Edits to an antibody Fv against a DUF1450 domain-containing protein

Target, from a DUF1450 domain-containing protein of Chengkuizengella marina: MRGGGITLKPVIEFCKTNLENGTQKTLDYLNKDQNLDIELYDCLENCPTCAESLYALVNKEIIKGNDPDDLVENIYKYLNER

Starting antibody Fv: VH: EVQLVQSGAEVKKPGASVKVSCKASGYSFTYYFMYWVRQAPGQGLEWIGEIYASNGVTNFNEKFKSRATLTVDTSTSTAYLELSSLRSEDTAVYYCARSKSGGYWGQGTLVTVSS VL: DIQMTQSPSSLSASVGDRVTITCKASQNVRPLLAWFQQKPGKAPKGLIRSTITLLSGVPSRFSGSGSGTDFTLTISSLQPEDFATYYCQQSFGIVRTFGQGTKVEIK

The predicted pose of the binder on its target:
Amino acid sequence: MRGGGITLKPVIEFCKTNLENGTQKTLDYLNKDQNLDIELYDCLENCPTCAESLYALVNKEIIKGNDPDDLVENIYKYLNER
Amino acid sequence: EVQLVQSGAEVKKPGASVKVSCKASGYSFTYYFMYWVRQAPGQGLEWIGEIYASNGVTNFNEKFKSRATLTVDTSTSTAYLELSSLRSEDTAVYYCARSKSGGYWGQGTLVTVSS
Amino acid sequence: DIQMTQSPSSLSASVGDRVTITCKASQNVRPLLAWFQQKPGKAPKGLIRSTITLLSGVPSRFSGSGSGTDFTLTISSLQPEDFATYYCQQSFGIVRTFGQGTKVEIK
Repeated sequence: MRGGGITLKPVIEFCKTNLENGTQKTLDYLNKDQNLDIELYDCLENCPTCAESLYALVNKEIIKGNDPDDLVENIYKYLNER
Repeated sequence: EVQLVQSGAEVKKPGASVKVSCKASGYSFTYYFMYWVRQAPGQGLEWIGEIYASNGVTNFNEKFKSRATLTVDTSTSTAYLELSSLRSEDTAVYYCARSKSGGYWGQGTLVTVSS
Repeated sequence: DIQMTQSPSSLSASVGDRVTITCKASQNVRPLLAWFQQKPGKAPKGLIRSTITLLSGVPSRFSGSGSGTDFTLTISSLQPEDFATYYCQQSFGIVRTFGQGTKVEIK
């Protein structure tokens, strides 16, 4: 996540419907991290079956979790391993 | 192999504090939440709170929020629960558990509060 | 906090019986409901996550069902090693909560 003299923040995007299913807790946790940009979206194109799972987009990559805490863990693992 | 090894049993008087340790091994300690759960004798499980090991951010059961402190020491991969202003009702086995599936729990630490 | 109420509080059953334990949440927790087993003197062990998903190493006689506020753990053919107390847990709220437990005794 790099830009010239300004470091670009990772963008974490949450589907508004998935927030209702449990990712609100994930979003609230990640909002405490000023190194992340958090965005919401209405589109469900990535999720015909994901009503059964929690997810977010991390720089456009789908990251899933088994519960809201697991999603936090998986997001940070993804960011640290890239 | 994931292991969580807790500190030994403690006997405390009402009004004292107790600090239980949970040393983790076999995984990347900072990537996971650590949960704390207690169980009074003959009673069910009660979630106390959680801490994310990387940054120390916590969430608590409101019942414990004023008396419980969760910390981690990443250099030793150890999590700590401190409970202050102990009462006889705090007599319980205290467990640490790593997040993910609930499959990895410490062996439990009996804390007895009596005069 | 989201309250979780289990029923029954205890039951006795014979080897081979079908056992059903229910868990009711005070508000919608879909699908973030897990089941745990605890044997005397031991730490709890996870059985099911996300209402229906069996955890690794858990026998297929265990199954979960339900949604929203009403959830069920079923043991299709009770075995002697299933003597234990069972707890549901919701992970939807900021505060995780357990049901009060259901003790299963083998006759």

The site is mostly helical. It combines an acidic stretch (D67, D69, D70 and E73), the hydrophobic side chains of Y29, V72 and Y76, and the lysines K25 and K32. Binder residues are marked HC (heavy chain) or LC (light chain), and unmarked residues belong to the target. Numbering is sequential along each chain. All structures and changes in binding are computed predictions that no experiment has checked. Each design is compared with the parent sequence, the best one up to that point.

Design 1 changes F to I at HC position 33 and S to N at HC position 99. HC F33, in CDR-H1, lies against Y29, D69, V72 and E73, while HC S99, in CDR-H3, hydrogen-bonds to E73. The pair is predicted to be strongly deleterious. No reliable complex is modelled, and the effects of the two edits cannot be separated.

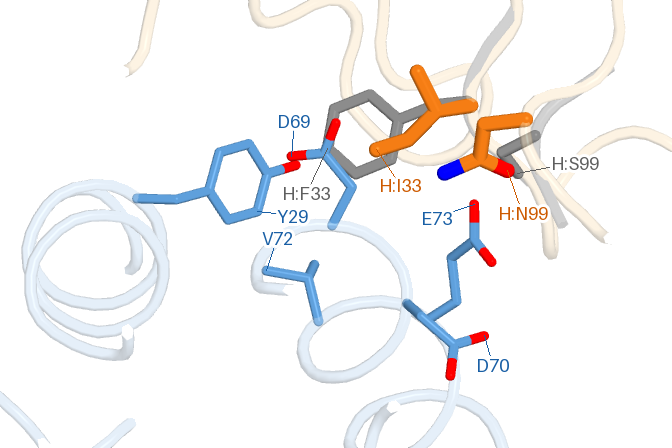
HC I33 and HC N99 overlaid on the parent pose near Y29, D69 and E73, with old side chains gray, new ones orange and target residues blue. These views use one predicted model apiece and draw its polar contacts as dashes; a bond that most other predictions lack is treated as absent in the text.

Design 2 changes L to R at LC position 32 and S to L at LC position 91. LC L32, in CDR-L1, rests on L54, D67 and P68, and LC S91, in CDR-L3, only grazes D67 and P68. This design is a far poorer predicted binder. Its pose is uncertain, but arginine may fit badly against the nonpolar L54 and P68.

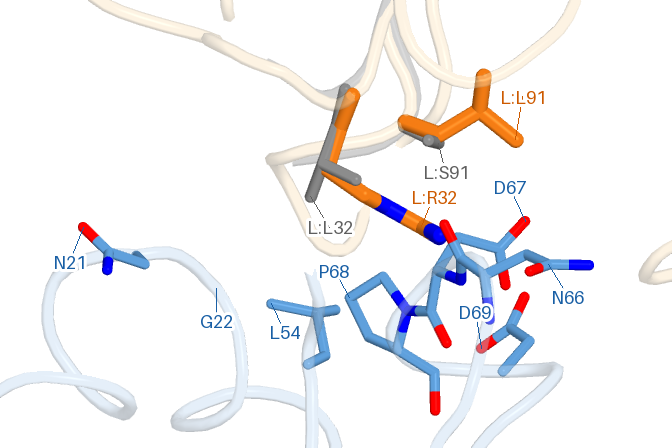
LC R32 and LC L91 overlaid on the parent pose near L54, D67 and P68.

Design 3 combines V to I at HC position 57 with S to G at HC position 99. HC V57, in CDR-H2, contacts Y29 and K32, and HC S99 bonds to E73. Binding is predicted to be much worse, with no dependable pose. Glycine lacks the serine hydroxyl and isoleucine adds bulk, so either could be responsible.

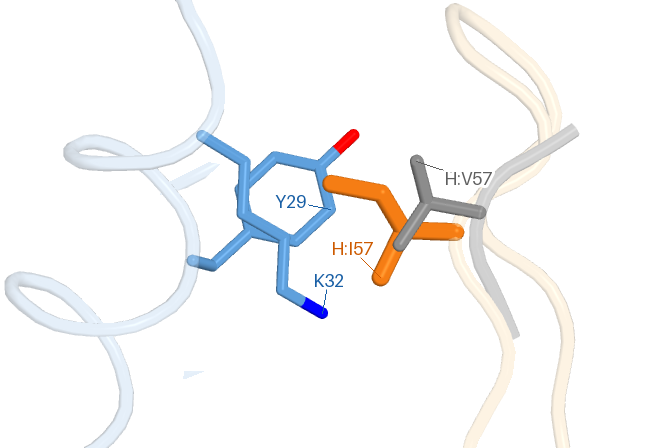
HC I57 overlaid on the parent pose beside Y29 and K32.

Design 4 has one edit, F to Y at HC position 33, where the ring meets Y29, D69, V72 and E73. It is expected to be a much weaker binder. The complex cannot be placed with confidence, and since only a hydroxyl is added, the space around the ring may be tight or unsuited to a buried polar group.

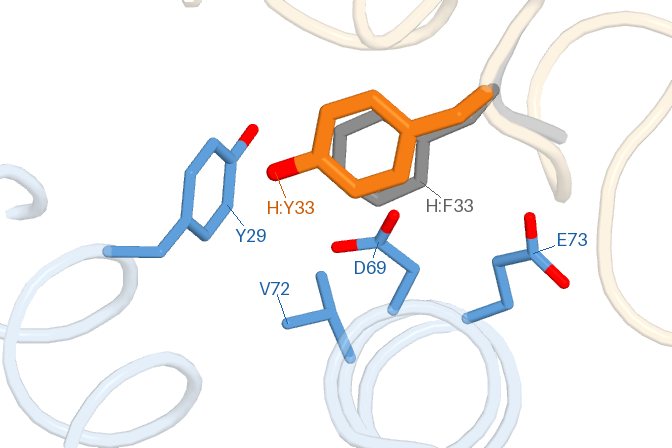
HC Y33 overlaid on the parent pose among Y29, D69, V72 and E73.

Design 5 changes Y to N at HC position 31 and V to E at HC position 57. HC Y31 leans on K77, and HC V57 on Y29 and K32. The result is far inferior by the score and has no trustworthy pose. Both edits replace packing surface with polar groups, which may explain the loss.

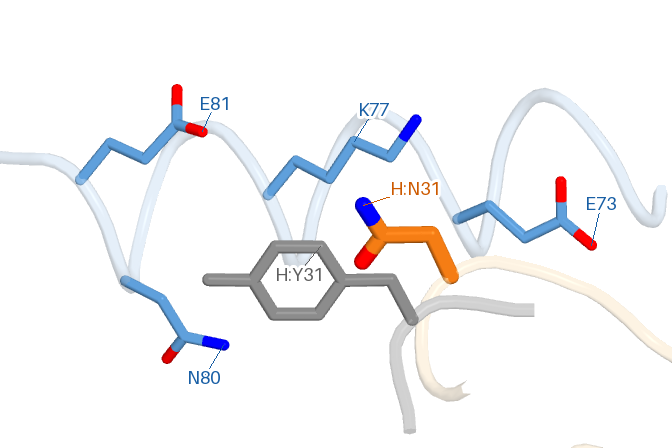
HC N31 overlaid on the parent pose near E73, K77 and N80.

Design 6 changes F to M at HC position 33, replacing the ring beside Y29 and V72 with a flexible hydrophobic chain. The edit is predicted to be strongly deleterious. The new contacts are uncertain, but hydrophobicity alone appears insufficient here, and the flat shape of phenylalanine probably matters.

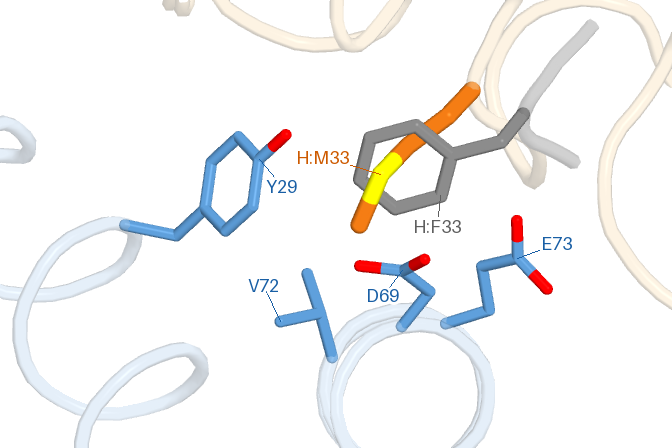
HC M33 with Y29, D69, V72 and E73.

Design 7 pairs F to Y at HC position 33 with R to N at LC position 49. HC F33 sits against Y29 and V72, and the framework residue LC R49 touches and hydrogen-bonds to N66. The design is predicted to bind far worse and yields no reliable pose. The HC edit does this alone in design 4, so little can be learned about the LC edit.

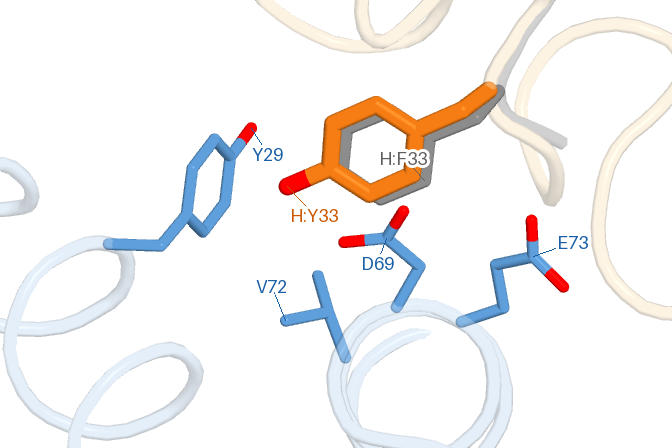
HC Y33 overlaid on the parent pose near Y29, D69, V72 and E73.

Design 8 changes Y to P at HC position 32 and E to L at HC position 50. HC Y32 contacts E73 and hydrogen-bonds to K77, while HC E50 forms a salt bridge with K25 but lies near the like-charged D69. A much weaker binder is expected, and its pose is unresolved. Proline may distort CDR-H1, and losing the salt bridge may outweigh any relief of repulsion.

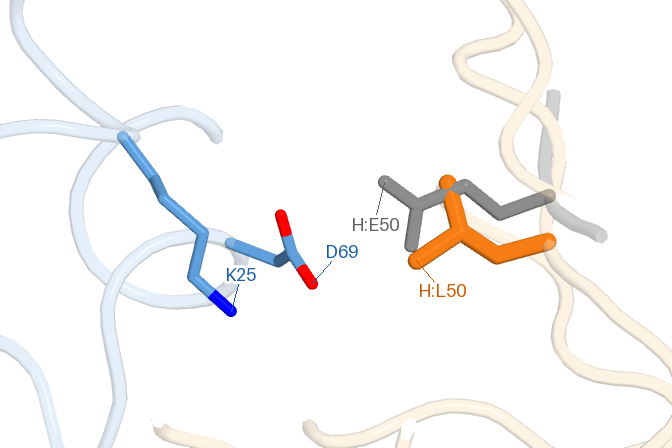
HC L50 with K25 and D69.

Design 9 combines F to Y at HC position 33 with K to Y at HC position 100. HC F33 contacts the patch around V72, and HC K100, in CDR-H3, forms salt bridges with D70 and E73 and a hydrogen bond with N74. This is a far poorer predicted binder, without a credible pose. HC Y33 is again enough to account for the result.

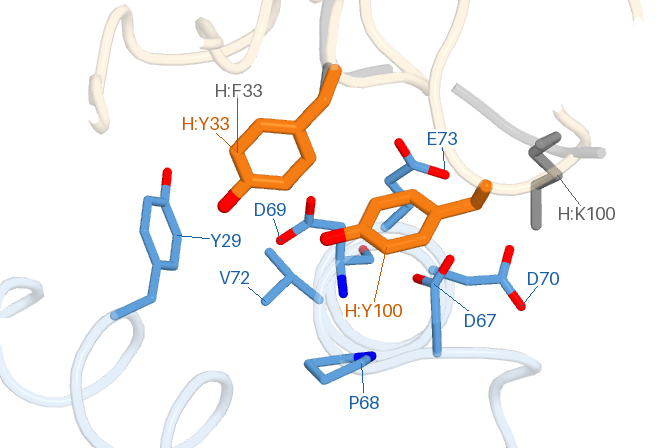
HC Y100 and HC Y33 overlaid on the parent pose near Y29, D70, V72 and E73.

Design 10 changes F to N at LC position 92, where the ring lies on N21 and G22. The edit is predicted to be neutral, and the parent sequence stays. The asparagine only brushes N21, G22 and P68, which suggests that the aromatic contact contributes little.

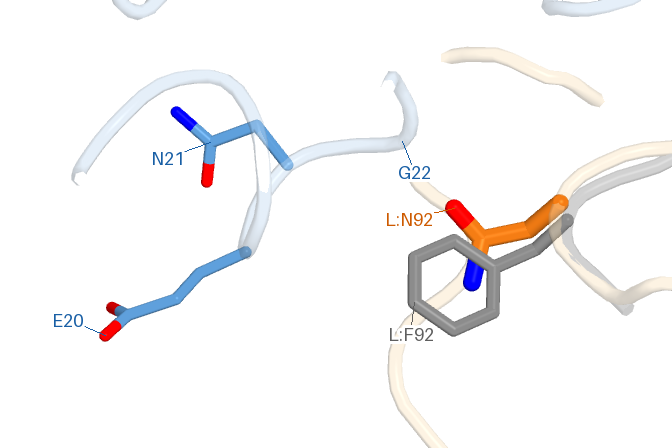
LC N92 with E20, N21 and G22.

Design 11 changes S to L at LC position 91 and I to L at LC position 94. LC S91 scarcely reaches D67 and P68, and LC I94 makes a backbone hydrogen bond with K25. The pair is predicted to be beneficial and enters the parent sequence. LC L91 now packs against D67, while LC L94 keeps the backbone bond and adds packing against K25. Closer fit along CDR-L3 is the likely reason, though neither edit is isolated. The tolerance of LC L91 here points to LC R32 as the problem in design 2.

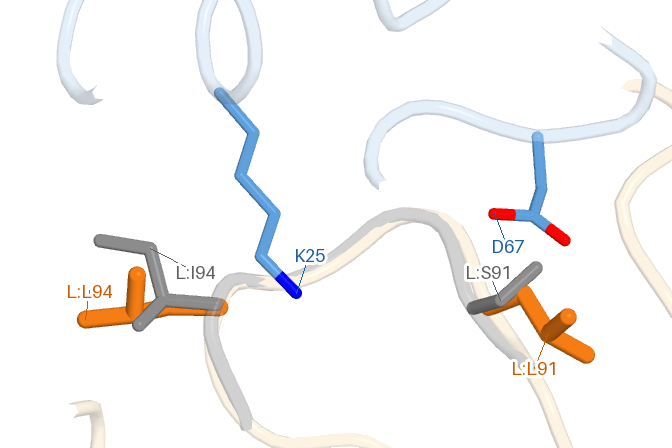
LC L91 and LC L94 with K25 and D67.

Design 12 changes Y to P at HC position 32 and R to S at LC position 96. HC Y32 contacts E73 and K77, and LC R96 forms a salt bridge with D67 while lying near the like-charged K25. The design is far inferior by the score, and its contacts cannot be assigned. It shares the proline with design 8, which makes a distorted loop plausible but unproven.

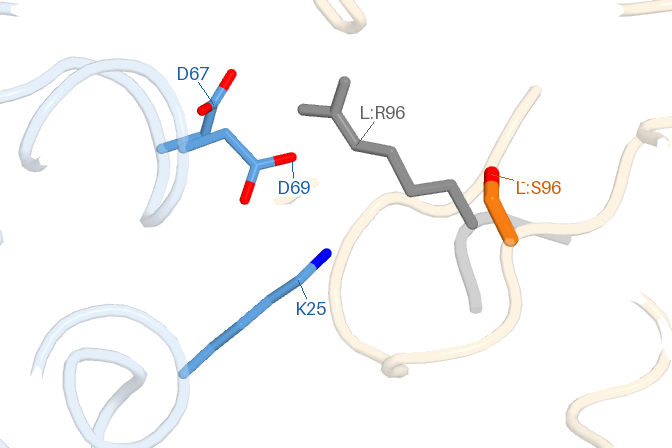
LC S96 with K25, D67 and D69.

Design 13 changes Y to F at HC position 32 and K to Y at HC position 100. In the parent sequence, HC Y32 contacts E73 and bonds to K77, and HC K100 pairs with D70 but sits near K77. Predicted binding is about the same, and neither edit is kept. HC F32 retains only the E73 contact, and HC Y100 just grazes D67. The lost polar contacts seem dispensable, perhaps because repulsion from K77 disappears too.

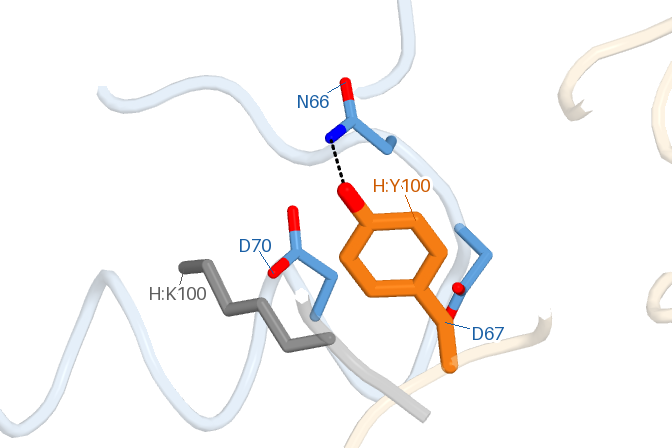
HC Y100 near N66, D67 and D70, with the parent binder overlaid on the new pose.

Design 14 changes Y to H at HC position 32 and Y to W at HC position 52. HC Y32 touches E73 and K77, and HC Y52, in CDR-H2, lies against Y29 and Y76. The design is expected to be a stronger binder and becomes the parent sequence. HC H32 stays on E73, while HC W52 covers V72 and E73 as well as Y29 and Y76. Y29 also trades its hydrogen bond with HC N55 for bonds with HC E50 and HC N59. The broader indole ring plausibly fills this surface better, although the gain belongs to the pair.

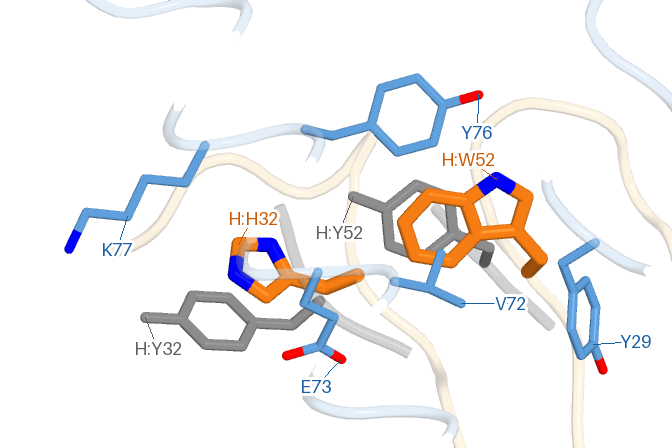
HC W52 and HC H32 with Y29, V72, E73, Y76 and K77.

Design 15 changes F to N at HC position 33 and K to Q at HC position 100. HC F33 still meets Y29, D69, V72 and E73, and HC K100 bonds to D70 and N74. The edits are predicted to be strongly deleterious, leaving no reliable pose. Loss of the ring is the likelier cause, since design 13 tolerates replacing the lysine.

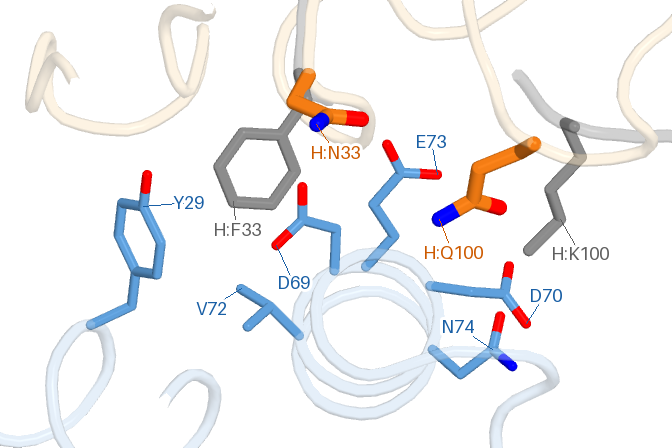
HC N33 and HC Q100 overlaid on the parent pose near Y29, D70, V72 and N74.

Design 16 changes L to Y at LC position 94, where leucine packs against K25 and makes a backbone hydrogen bond with it. This is a better predicted binder, and the edit is carried forward. LC Y94 keeps both interactions and also reaches D28, packing against it and forming a hydrogen bond. The longer side chain and its hydroxyl probably account for the gain.

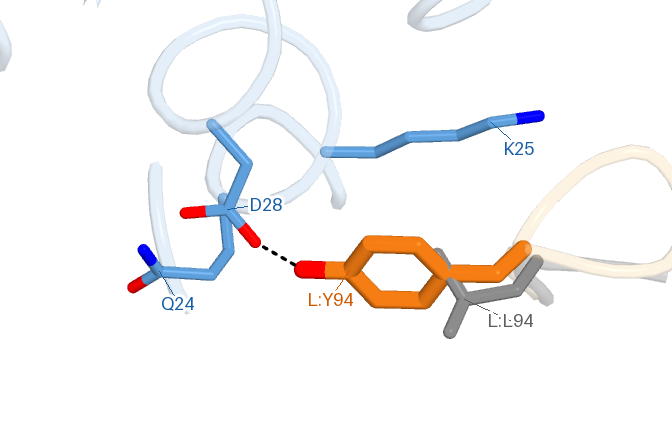
LC Y94 with Q24, K25 and D28.

Design 17 changes T to S at HC position 58 and R to N at LC position 96. HC T58 has only marginal contact with Y29, and LC R96 forms salt bridges with D67 and D69 close to K25. The pair is predicted to be neutral and is not retained. HC S58 remains marginal, while LC N96 hydrogen-bonds to K25. That bond, reduced repulsion and new CDR-H1 contacts with K77 and N80 may offset the lost salt bridges.

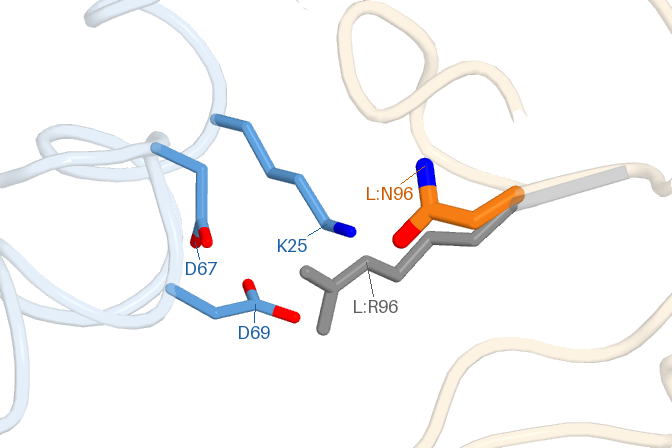
LC N96 with K25, D67 and D69.

Design 16 is the best overall, carrying HC H32, HC W52, LC L91 and LC Y94. It is predicted to bind far better than the starting Fv, and its interface is modelled with confidence.

Its sequence is: VH: EVQLVQSGAEVKKPGASVKVSCKASGYSFTYHFMYWVRQAPGQGLEWIGEIWASNGVTNFNEKFKSRATLTVDTSTSTAYLELSSLRSEDTAVYYCARSKSGGYWGQGTLVTVSS VL: DIQMTQSPSSLSASVGDRVTITCKASQNVRPLLAWFQQKPGKAPKGLIRSTITLLSGVPSRFSGSGSGTDFTLTISSLQPEDFATYYCQQLFGYVRTFGQGTKVEIK

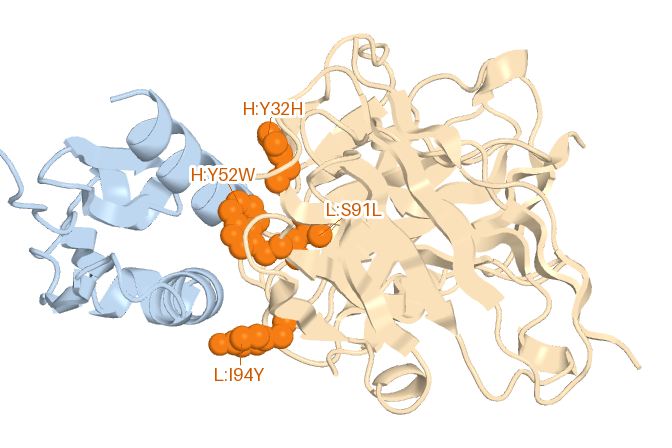
The whole final complex, with the target pale blue, the binder pale orange and side chains that differ from the start as orange spheres.

Against this target, the predictions favor aromatic packing on the surface formed by Y29, V72, E73 and Y76. Phenylalanine at HC position 33 appears central, and tryptophan at HC position 52 is favored together with histidine at HC position 32. In CDR-L3, they favor tyrosine at LC position 94 to span K25 and D28, alongside leucine at LC position 91 against D67. Charge pairing seems less demanding, since HC K100 and LC R96 can each be replaced within a neutral pair of edits. The ring at LC position 92 also appears optional.

The clearest thing to avoid is replacing HC F33, even with tyrosine or methionine. Proline at HC position 32 and arginine at LC position 32 are probably unfavorable as well. Edits at HC positions 31, 50, 57 and 99 occur only in pairs predicted to bind much worse, so the starting residues are the safer choice there, although their individual importance is unresolved.